The target is the 50S ribosomal protein L7ae from Bacillota, or possibly one domain of it. The binding site is a largely helical surface where exposed leucines lie among charged side chains, with a histidine in an adjoining loop.

Target sequence: MVNKILSLLGLARRAGKTVLGFDSTCAAMEKGRIRLVIMAGDTAVNTRKKMEKNCRRHNVPFYYLANREELGRAIGKKAQVVLGLPTHGLTGLIMKELTAYARAGGVAQRVPCEDDKK

Starting design, a 91-residue minibinder: MLKKALKIAQEIAKRIAKLYPDEITEEEYEKIVKEAQKIAEDKAKEKIKKKKKKGEDLDDEEILSILIDILVDVFVMFIMLFLAKKKKKKQ

This is the structural model for those sequences.
């Protein structure tokens, strides 16, 4: 199931429907152009907190998936920690698969924000 | 330009369908694309026509990108519709 989602991310990259990296994703999100954020499960704590705050402010769902090497490989890079995806049919399919993965007890889920003590 | 965009979009759509080997056979994929292609082409052409009427000056790379975007979007929509129908038949 993770491999299917990673494959779909690679296809979204090929279709020109990915925004790569923290700064670019945040900039696009400020313009209302991001529908979904995916972060590597091994993303540094400060980066995670900043991205989660941005996603919650803009009401953009986010998921943790794989690690940075796996995400990078999926999109033809060595490592990638943050991906933004705009509104598109591929994003919808990816979200459907992420929801199914989360229901099956996978690790791809939203990170709670309200009770973040740190 | 449409021909090139269609080839790229069909390659992407085929790879998507191959992620669902138990739900979509090769024959069913070909039917999906055949049904979606005219609609996808018409939507892509209409989008470019609208942008040109608004006075937007589009170079070849921008046109190709817009075409691929719309073609993939329509193909994915038909794939998702097919997958939804397949789940209902299992009941």
């Amino acid at each position: 199931m993770v491999n299917k989602i990673l494959s779909l991310l690679g296809l979204a990259r090929r279709a020109g429907k990915t925004v790569l990296g923290f700064d670019s994703t945040c900039a696009a999100m400020e313009k209302g152009r991001i529908r979904l954020v995916i972060m590597a499960g091994d993303t540094a704590v400060n980066t995670r907190k900043k991205m989660e705050k941005n996603c919650r402010r803009h009401n953009v769902p986010f998921y943790y998936l794989a690690n940075r090497e796996e995400l990078g490989r999926a999109i033809g890079k060595k490592a990638q920690v943050v991906l933004g995806l705009p509104t598109h049919g591929l994003t919808g399919l990816i979200m459907k698969e992420l929801t199914a993965y989360a229901r099956a007890g996978g690790v791809a889920q939203r990170v709670p924000c309200e009770d973040d003590k740190k | 330009m449409l021909k090139k965009a269609l080839k790229i979009a069909q390659e992407i759509a085929k790879r998507i369908a191959k992620l669902y080997p138990d739900e979509i056979t090769e024959e069913e994929y070909e039917k999906i694309v055949k049904e979606a292609q005219k609609i996808a082409e018409d939507k892509a052409k209409e989008k470019i026509k609208k942008k040109k009427k608004k006075g937007e000056d589009l170079d070849d790379e921008e046109i190709l990108s817009i075409l691929i975007d719309i073609l993939v979007d329509v193909f994915v929509m038909f794939i998702m519709l097919f997958l939804a129908k397949k789940k209902k038949k299992k009941q």

The binder's first helix lies along the target's Lys4 to Ala15, and its third helix meets the target's Lys17 and His88 to Leu93. Every substitution below is in the binder. All structures and effects on binding come from prediction, so they are presumably reasonable estimates but not measurements.

## Variant 1: position 73

Changing aspartate 73 to methionine makes predicted affinity much lower. Asp73 rests against the target's His88 and hydrogen-bonds to the backbone of Gly89. Methionine cannot replace that polar grip, which may be why no reliable complex emerges. The starting design remains the running best.

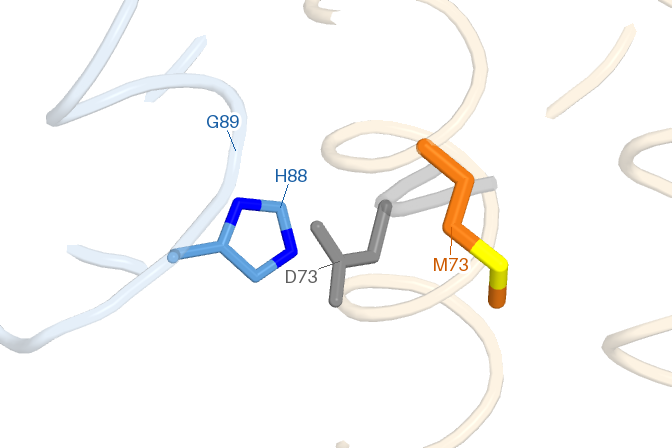
Aspartate 73 to methionine, overlaid on the earlier pose near His88 and Gly89, with the old side chain gray, the new one orange and target residues blue. Here and below, any dashes link polar atoms that lie close in one sampled model; a bond that most other predictions lack is treated as absent in the text.

## Variant 2: positions 11, 72 and 80

Glutamate 11 to glycine, valine 72 to alanine and methionine 80 to isoleucine are together strongly disfavored by the calculation. The original residues supply, respectively, a salt bridge to the target's Arg14, packing against His88 and Leu90, and contact with Leu93. The variant's placement is uncertain, and no single substitution can be blamed.

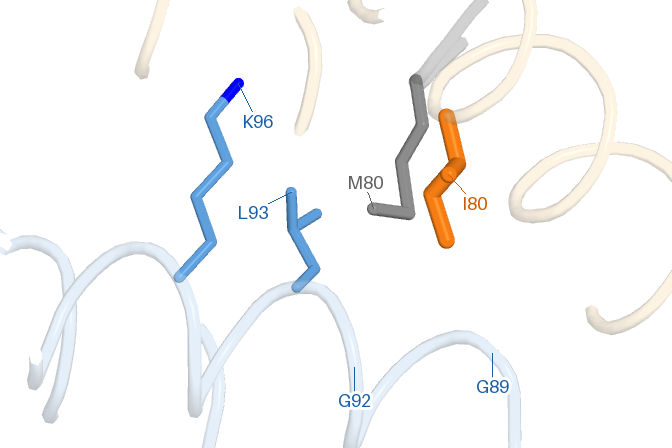
Methionine 80 to isoleucine, near the target's Gly89, Gly92, Leu93 and Lys96.

## Variant 3: position 19

Leucine 19 to isoleucine comes out behind in the prediction. Both side chains touch the target's Lys4, Ser7 and Leu8, but the binder's Val72 loses contact with the target's Leu90. Branching closer to the backbone perhaps shifts how the helices sit.

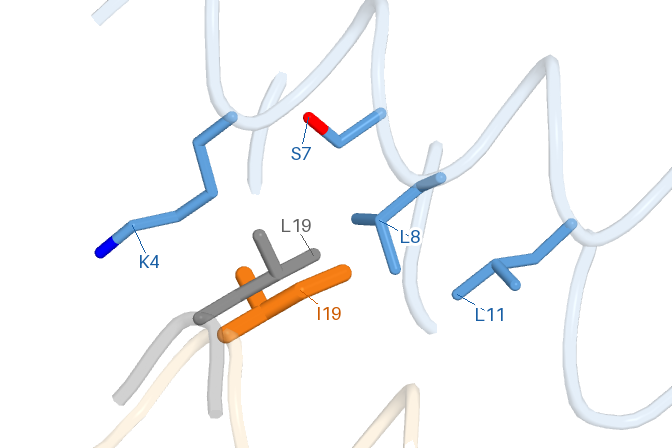
Leucine 19 to isoleucine, with the target's Lys4, Ser7, Leu8 and Leu11.

## Variant 4: position 15

Arginine 15 to glutamine is expected to enhance affinity. Arginine lies against the target's Leu11 but brings a positive charge close to Arg14. Neutral glutamine keeps the packing and presumably relieves the repulsion, although the binder's Glu11 loses its salt bridge to that same arginine. This variant becomes the running best.

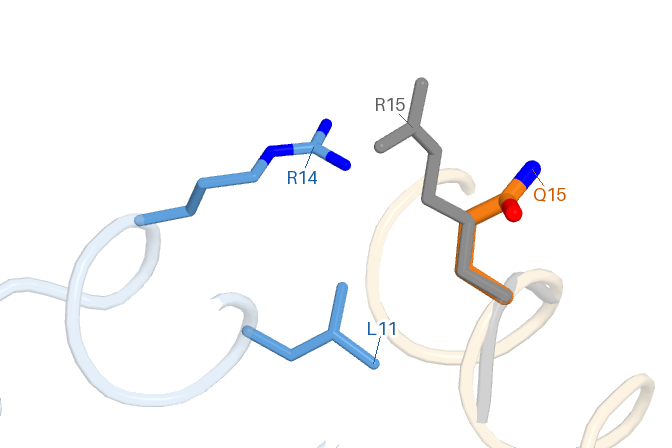
Arginine 15 to glutamine, beside the target's Leu11 and Arg14.

## Variant 5: position 76

With valine 76 to methionine, predicted affinity is far lower. Both residues meet the target's Gly89, Leu90 and Leu93, so the contacts do not explain the drop. A long side chain may fit poorly where the helices approach closely.

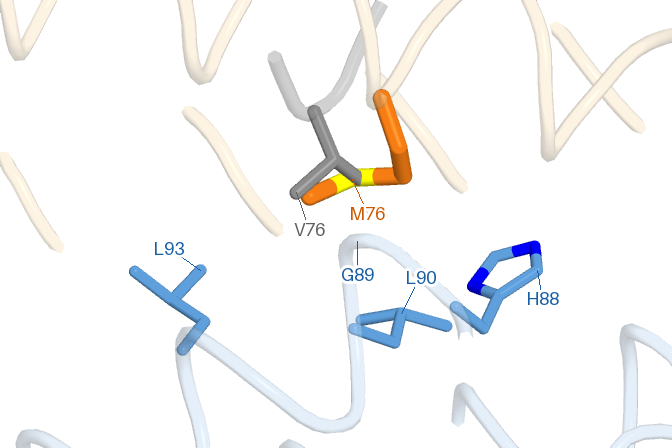
Valine 76 to methionine, facing the target's His88, Gly89, Leu90 and Leu93.

## Variant 6: position 73

The calculation heavily disfavors aspartate 73 to serine, and the binder finds no dependable position. Serine is polar, but being shorter and uncharged it probably holds the target's His88 and Gly89 less well than aspartate.

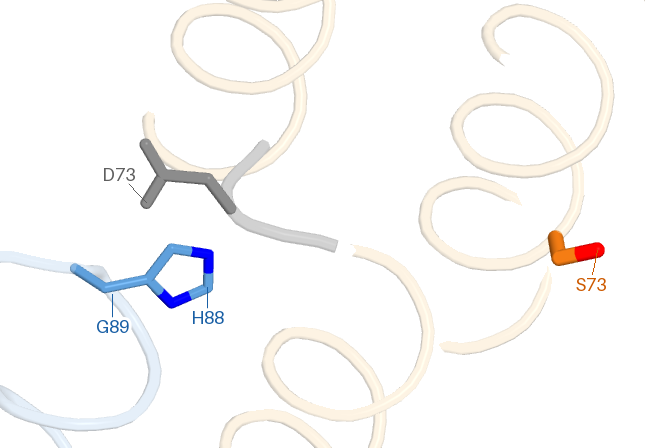
Aspartate 73 to serine, overlaid on the earlier pose by the target's His88 and Gly89.

## Variant 7: positions 15, 16 and 81

Glutamine 15 to arginine, isoleucine 16 to valine and leucine 81 to alanine leave predicted affinity about unchanged. Arginine again brings like charge near the target's Arg14, while valine keeps the target's Leu8 and Leu11 but gives up Leu90. Position 81 has no consistent contact either way. Since glutamine was favored earlier, the other substitutions may offset the arginine. The running best stays.

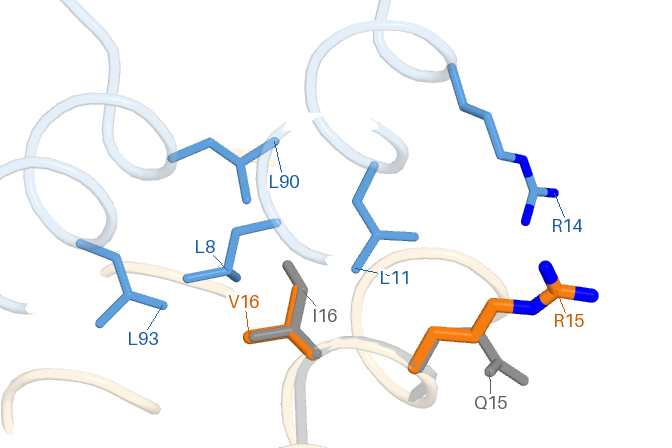
Isoleucine 16 to valine and glutamine 15 to arginine, with the target's Leu8, Leu11, Arg14, Leu90 and Leu93.

## Variant 8: positions 12, 73 and 80

Isoleucine 12 to glutamine, aspartate 73 to serine and methionine 80 to arginine come out far behind in the prediction, with no trustworthy complex. Polar groups replace nonpolar ones that met the target's Leu11, Arg14 and Ala15 (position 12) and Leu93 (position 80). However, the serine alone already produces such a result.

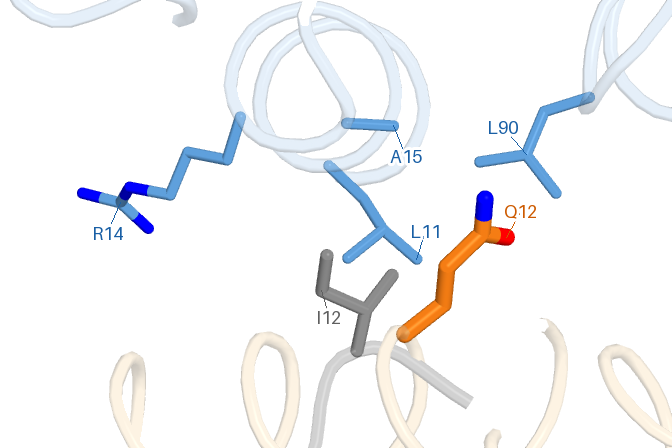
Isoleucine 12 to glutamine, near the target's Leu11, Arg14, Ala15 and Leu90.

## Variant 9: positions 15, 20 and 72

Glutamine 15 to tyrosine, tyrosine 20 to leucine and valine 72 to tyrosine are expected to reduce affinity sharply. Leucine cannot make Tyr20's hydrogen bond to the target's Glu97. The new rings might also crowd the target at Leu11 (position 15) and at Ala15, His88 and Leu90 (position 72), but the modelled arrangement is too uncertain to tell.

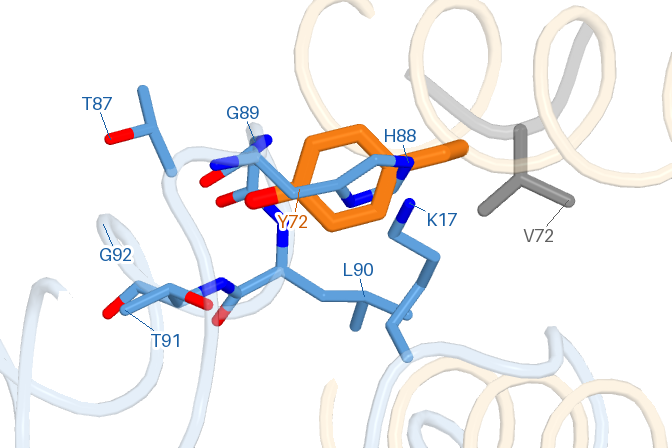
Valine 72 to tyrosine, overlaid on the earlier pose near the target's Lys17 and Thr87 to Gly92.

## Variant 10: positions 16, 41 and 72

For isoleucine 16 to valine, glutamate 41 to lysine and valine 72 to serine, predicted affinity is higher. Position 16 again keeps the target's Leu8 and Leu11 while releasing Leu90, and position 41, in the second helix, has no lasting target contact. Ser72 trades valine's packing for a hydrogen bond to the target's His88.

Nearby, the binder's Asp73 gains a backbone hydrogen bond with that histidine and Met80 reaches the target's Gly89. The binder's Asp69 loses one of its bonds to the histidine, and Ile12 leaves the target's Leu11. Smaller side chains may let the helices settle better, though no substitution can be credited alone. All three carry forward in the new running best.

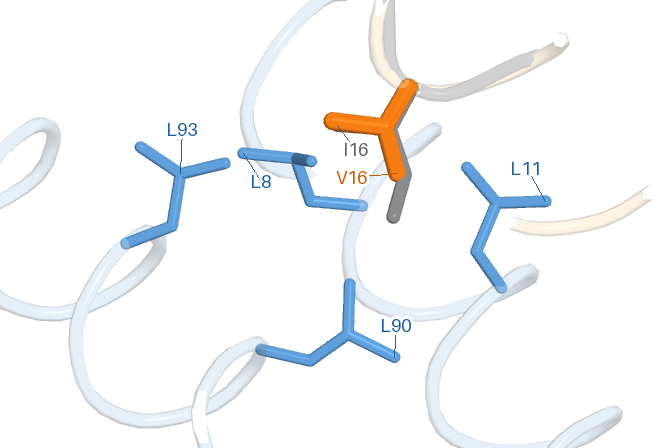
Isoleucine 16 to valine, among the target's Leu8, Leu11, Leu90 and Leu93.

## Variant 11: positions 73, 76 and 84

Aspartate 73 to serine, valine 76 to isoleucine and alanine 84 to glutamate are strongly disfavored by the calculation. Ser73 does hydrogen-bond to the target's His88 and Gly89, Ile76 adds contact with the target's Leu93, and Glu84 forms a salt bridge with its Lys96. Yet the binder's Asp69 loses both its salt bridge to the target's Lys17 and its backbone bond with His88, while Ile12 leaves the target's Arg14. The gains apparently cannot make up for this.

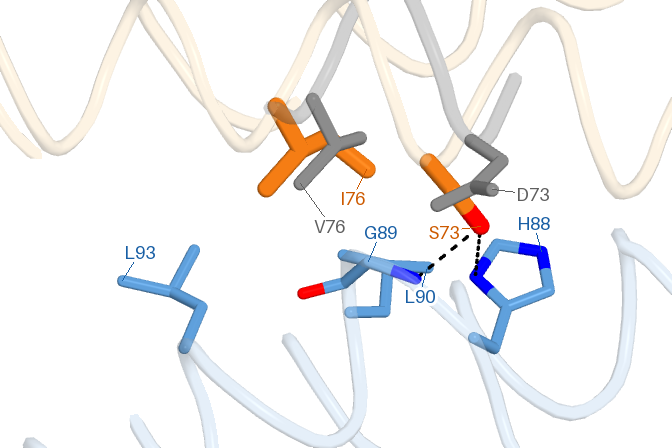
Valine 76 to isoleucine and aspartate 73 to serine, with the target's His88, Gly89, Leu90 and Leu93.

## Variant 12: positions 11, 19 and 87

The prediction puts glutamate 11 to glutamine, leucine 19 to lysine and lysine 87 to glutamate behind the running best. Gln11 hydrogen-bonds to the target's Arg14, and Glu87 pairs with its Lys96. Lys19 gains hydrogen bonds to the target's Lys4 and Ser7 but loses Leu8. Exposed polar bonds compete with water and may be worth less than that nonpolar contact.

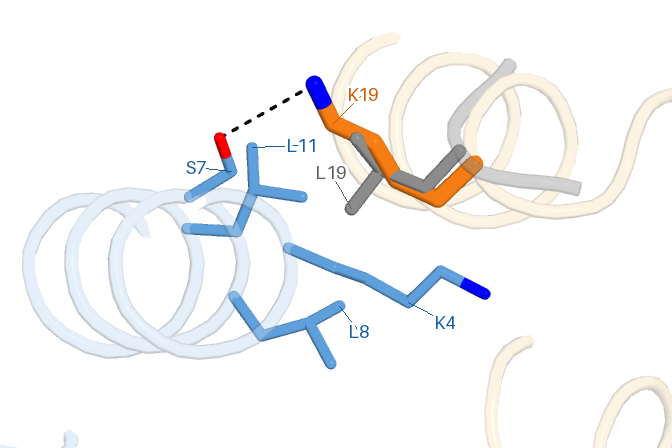
Leucine 19 to lysine, beside the target's Lys4, Ser7, Leu8 and Leu11.

## Variant 13: positions 72, 77 and 87

Predicted affinity is much lower with serine 72 to histidine, methionine 77 to serine and lysine 87 to tyrosine. His72 meets the target's Ala15 instead of bonding to His88, while Ser77 and Tyr87 only graze the target. The binder's Ile12 and Met80 lose the target's Ala15 and Gly89, respectively, suggesting that the ring may push the surfaces apart.

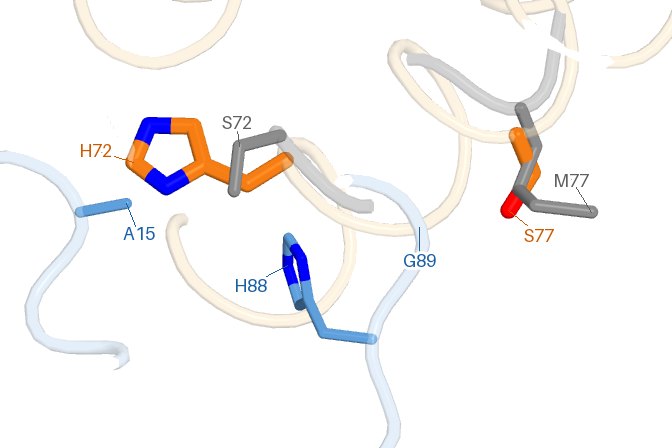
Serine 72 to histidine and methionine 77 to serine, near the target's Ala15, His88 and Gly89.

## Variant 14: positions 11, 15 and 20

Glutamate 11 to aspartate, glutamine 15 to leucine and tyrosine 20 to serine are expected to reduce affinity greatly, and no convincing complex forms. Glu11 only brushed the target's Arg14, and Gln15 lay against its Leu11. Tyr20 spanned the target's Lys4, Leu93 and Glu97, so losing that ring is a plausible cause, though unproven.

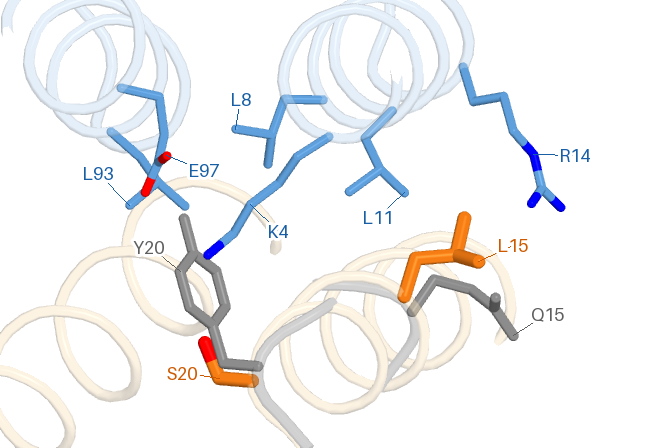
Tyrosine 20 to serine and glutamine 15 to leucine, with the target's Lys4, Leu8, Leu11, Arg14, Leu93 and Glu97.

## Variant 15: positions 12, 73 and 80

Isoleucine 12 to phenylalanine, aspartate 73 to asparagine and methionine 80 to phenylalanine come out behind in the prediction. Phe12 exchanges the target's Arg14 for Leu11 and Leu90, and Phe80 exchanges the target's Gly89 for Lys96. Asn73 keeps the bond to the target's Gly89 but loses the backbone bond with His88. The binder's Gln15, Val16 and Leu19 each lose a contact along the target's first helix, so the rings may tilt the binder.

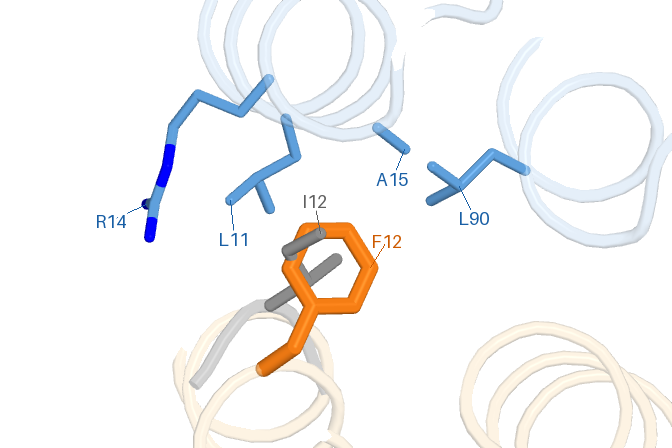
Isoleucine 12 to phenylalanine, near the target's Leu11, Arg14, Ala15 and Leu90.

## Variant 16: position 73

Aspartate 73 to serine, now alone on the running best that carries Ser72, gives far lower predicted affinity. The binder again has no reliable placement, suggesting that the neighboring serine cannot cover for aspartate's hold on the target's His88 and Gly89.

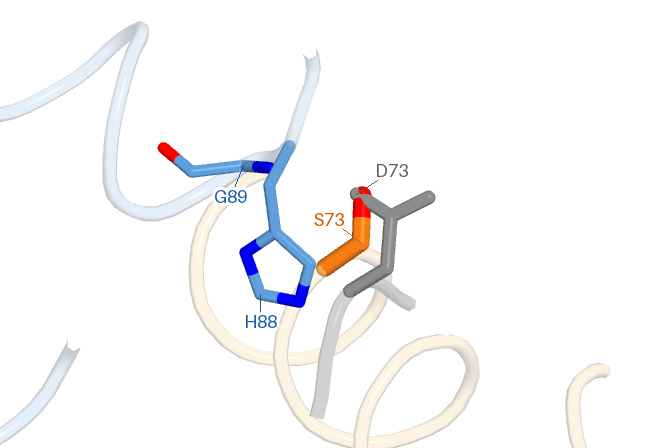
Aspartate 73 to serine, superimposed on the earlier pose at the target's His88 and Gly89.

## Variant 17: position 12

Isoleucine 12 to leucine is heavily disfavored by the calculation. Leucine keeps the target's Ala15 but swaps Arg14 for Leu90. The binder's Val16, Leu19 and Met80 lose the target's Leu8, Lys4 and Gly89, respectively. Because the two residues are isomers, shape probably matters here more than size.

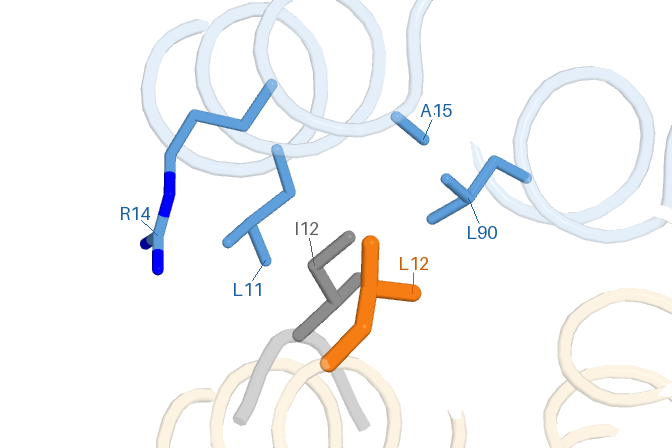
Isoleucine 12 to leucine, with the target's Leu11, Arg14, Ala15 and Leu90.

## Variant 18: positions 11, 19 and 83

Glutamate 11 to methionine, leucine 19 to methionine and leucine 83 to threonine lower predicted affinity. Met19 adds contact with the target's Leu11 and a backbone hydrogen bond with Lys4. Met11 still only skims the target's Arg14, and Thr83 gives up faint contacts with its Leu93 and Lys96. The binder's Val16 loses the target's Leu8, and Met80 loses the target's Gly89 and Gly92, which may outweigh the local gain.

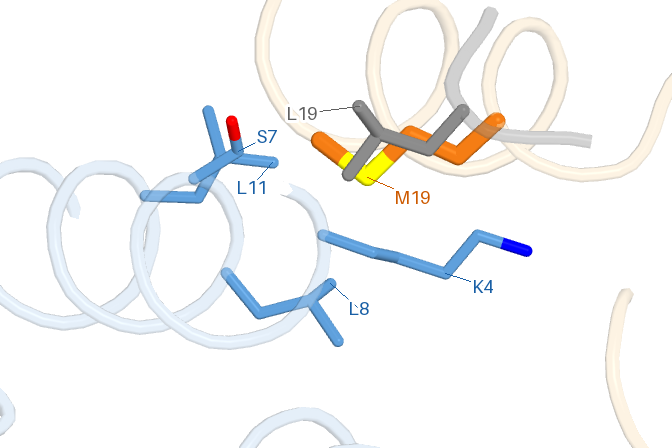
Leucine 19 to methionine, beside the target's Lys4, Ser7, Leu8 and Leu11.

## What the target asks of a binder

The overall best is variant 10, which carries arginine 15 to glutamine, isoleucine 16 to valine, glutamate 41 to lysine and valine 72 to serine. Its predicted affinity is higher than the starting design's, and its interface is modelled with confidence.

Final sequence: MLKKALKIAQEIAKQVAKLYPDEITEEEYEKIVKEAQKIAKDKAKEKIKKKKKKGEDLDDEEILSILIDILSDVFVMFIMLFLAKKKKKKQ

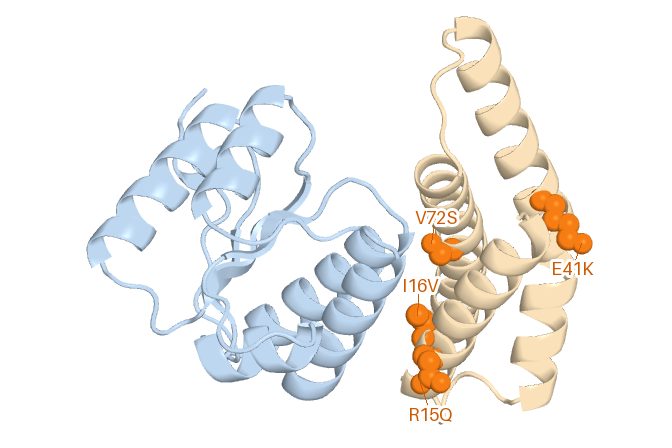
The whole final complex, with the target pale blue, the binder pale orange and side chains that differ from the start as orange spheres.

Along the target's first helix, the predictions favor precisely shaped nonpolar side chains: isoleucine at binder position 12, valine or isoleucine at 16 and leucine at 19. Position 15 does better with neutral glutamine than with arginine next to the target's Arg14. The binder's Tyr20 adds an aromatic surface and a hydrogen bond to the target's Glu97, though it is never changed alone.

Around the target's His88, the predictions favor a polar cluster on the binder: Asp69, which also pairs with the target's Lys17, a small residue such as Ser72, and above all Asp73. Farther along, compact Val76 and flexible Met80 cover the target's Gly89 to Leu93.

The calculations argue against replacing the binder's Asp73, reshaping Ile12 or Leu19, or lengthening Val76, and, less certainly, against rings at position 72. New contacts at the rim, even salt bridges, bring no predicted benefit in variants that also disturb this central fit.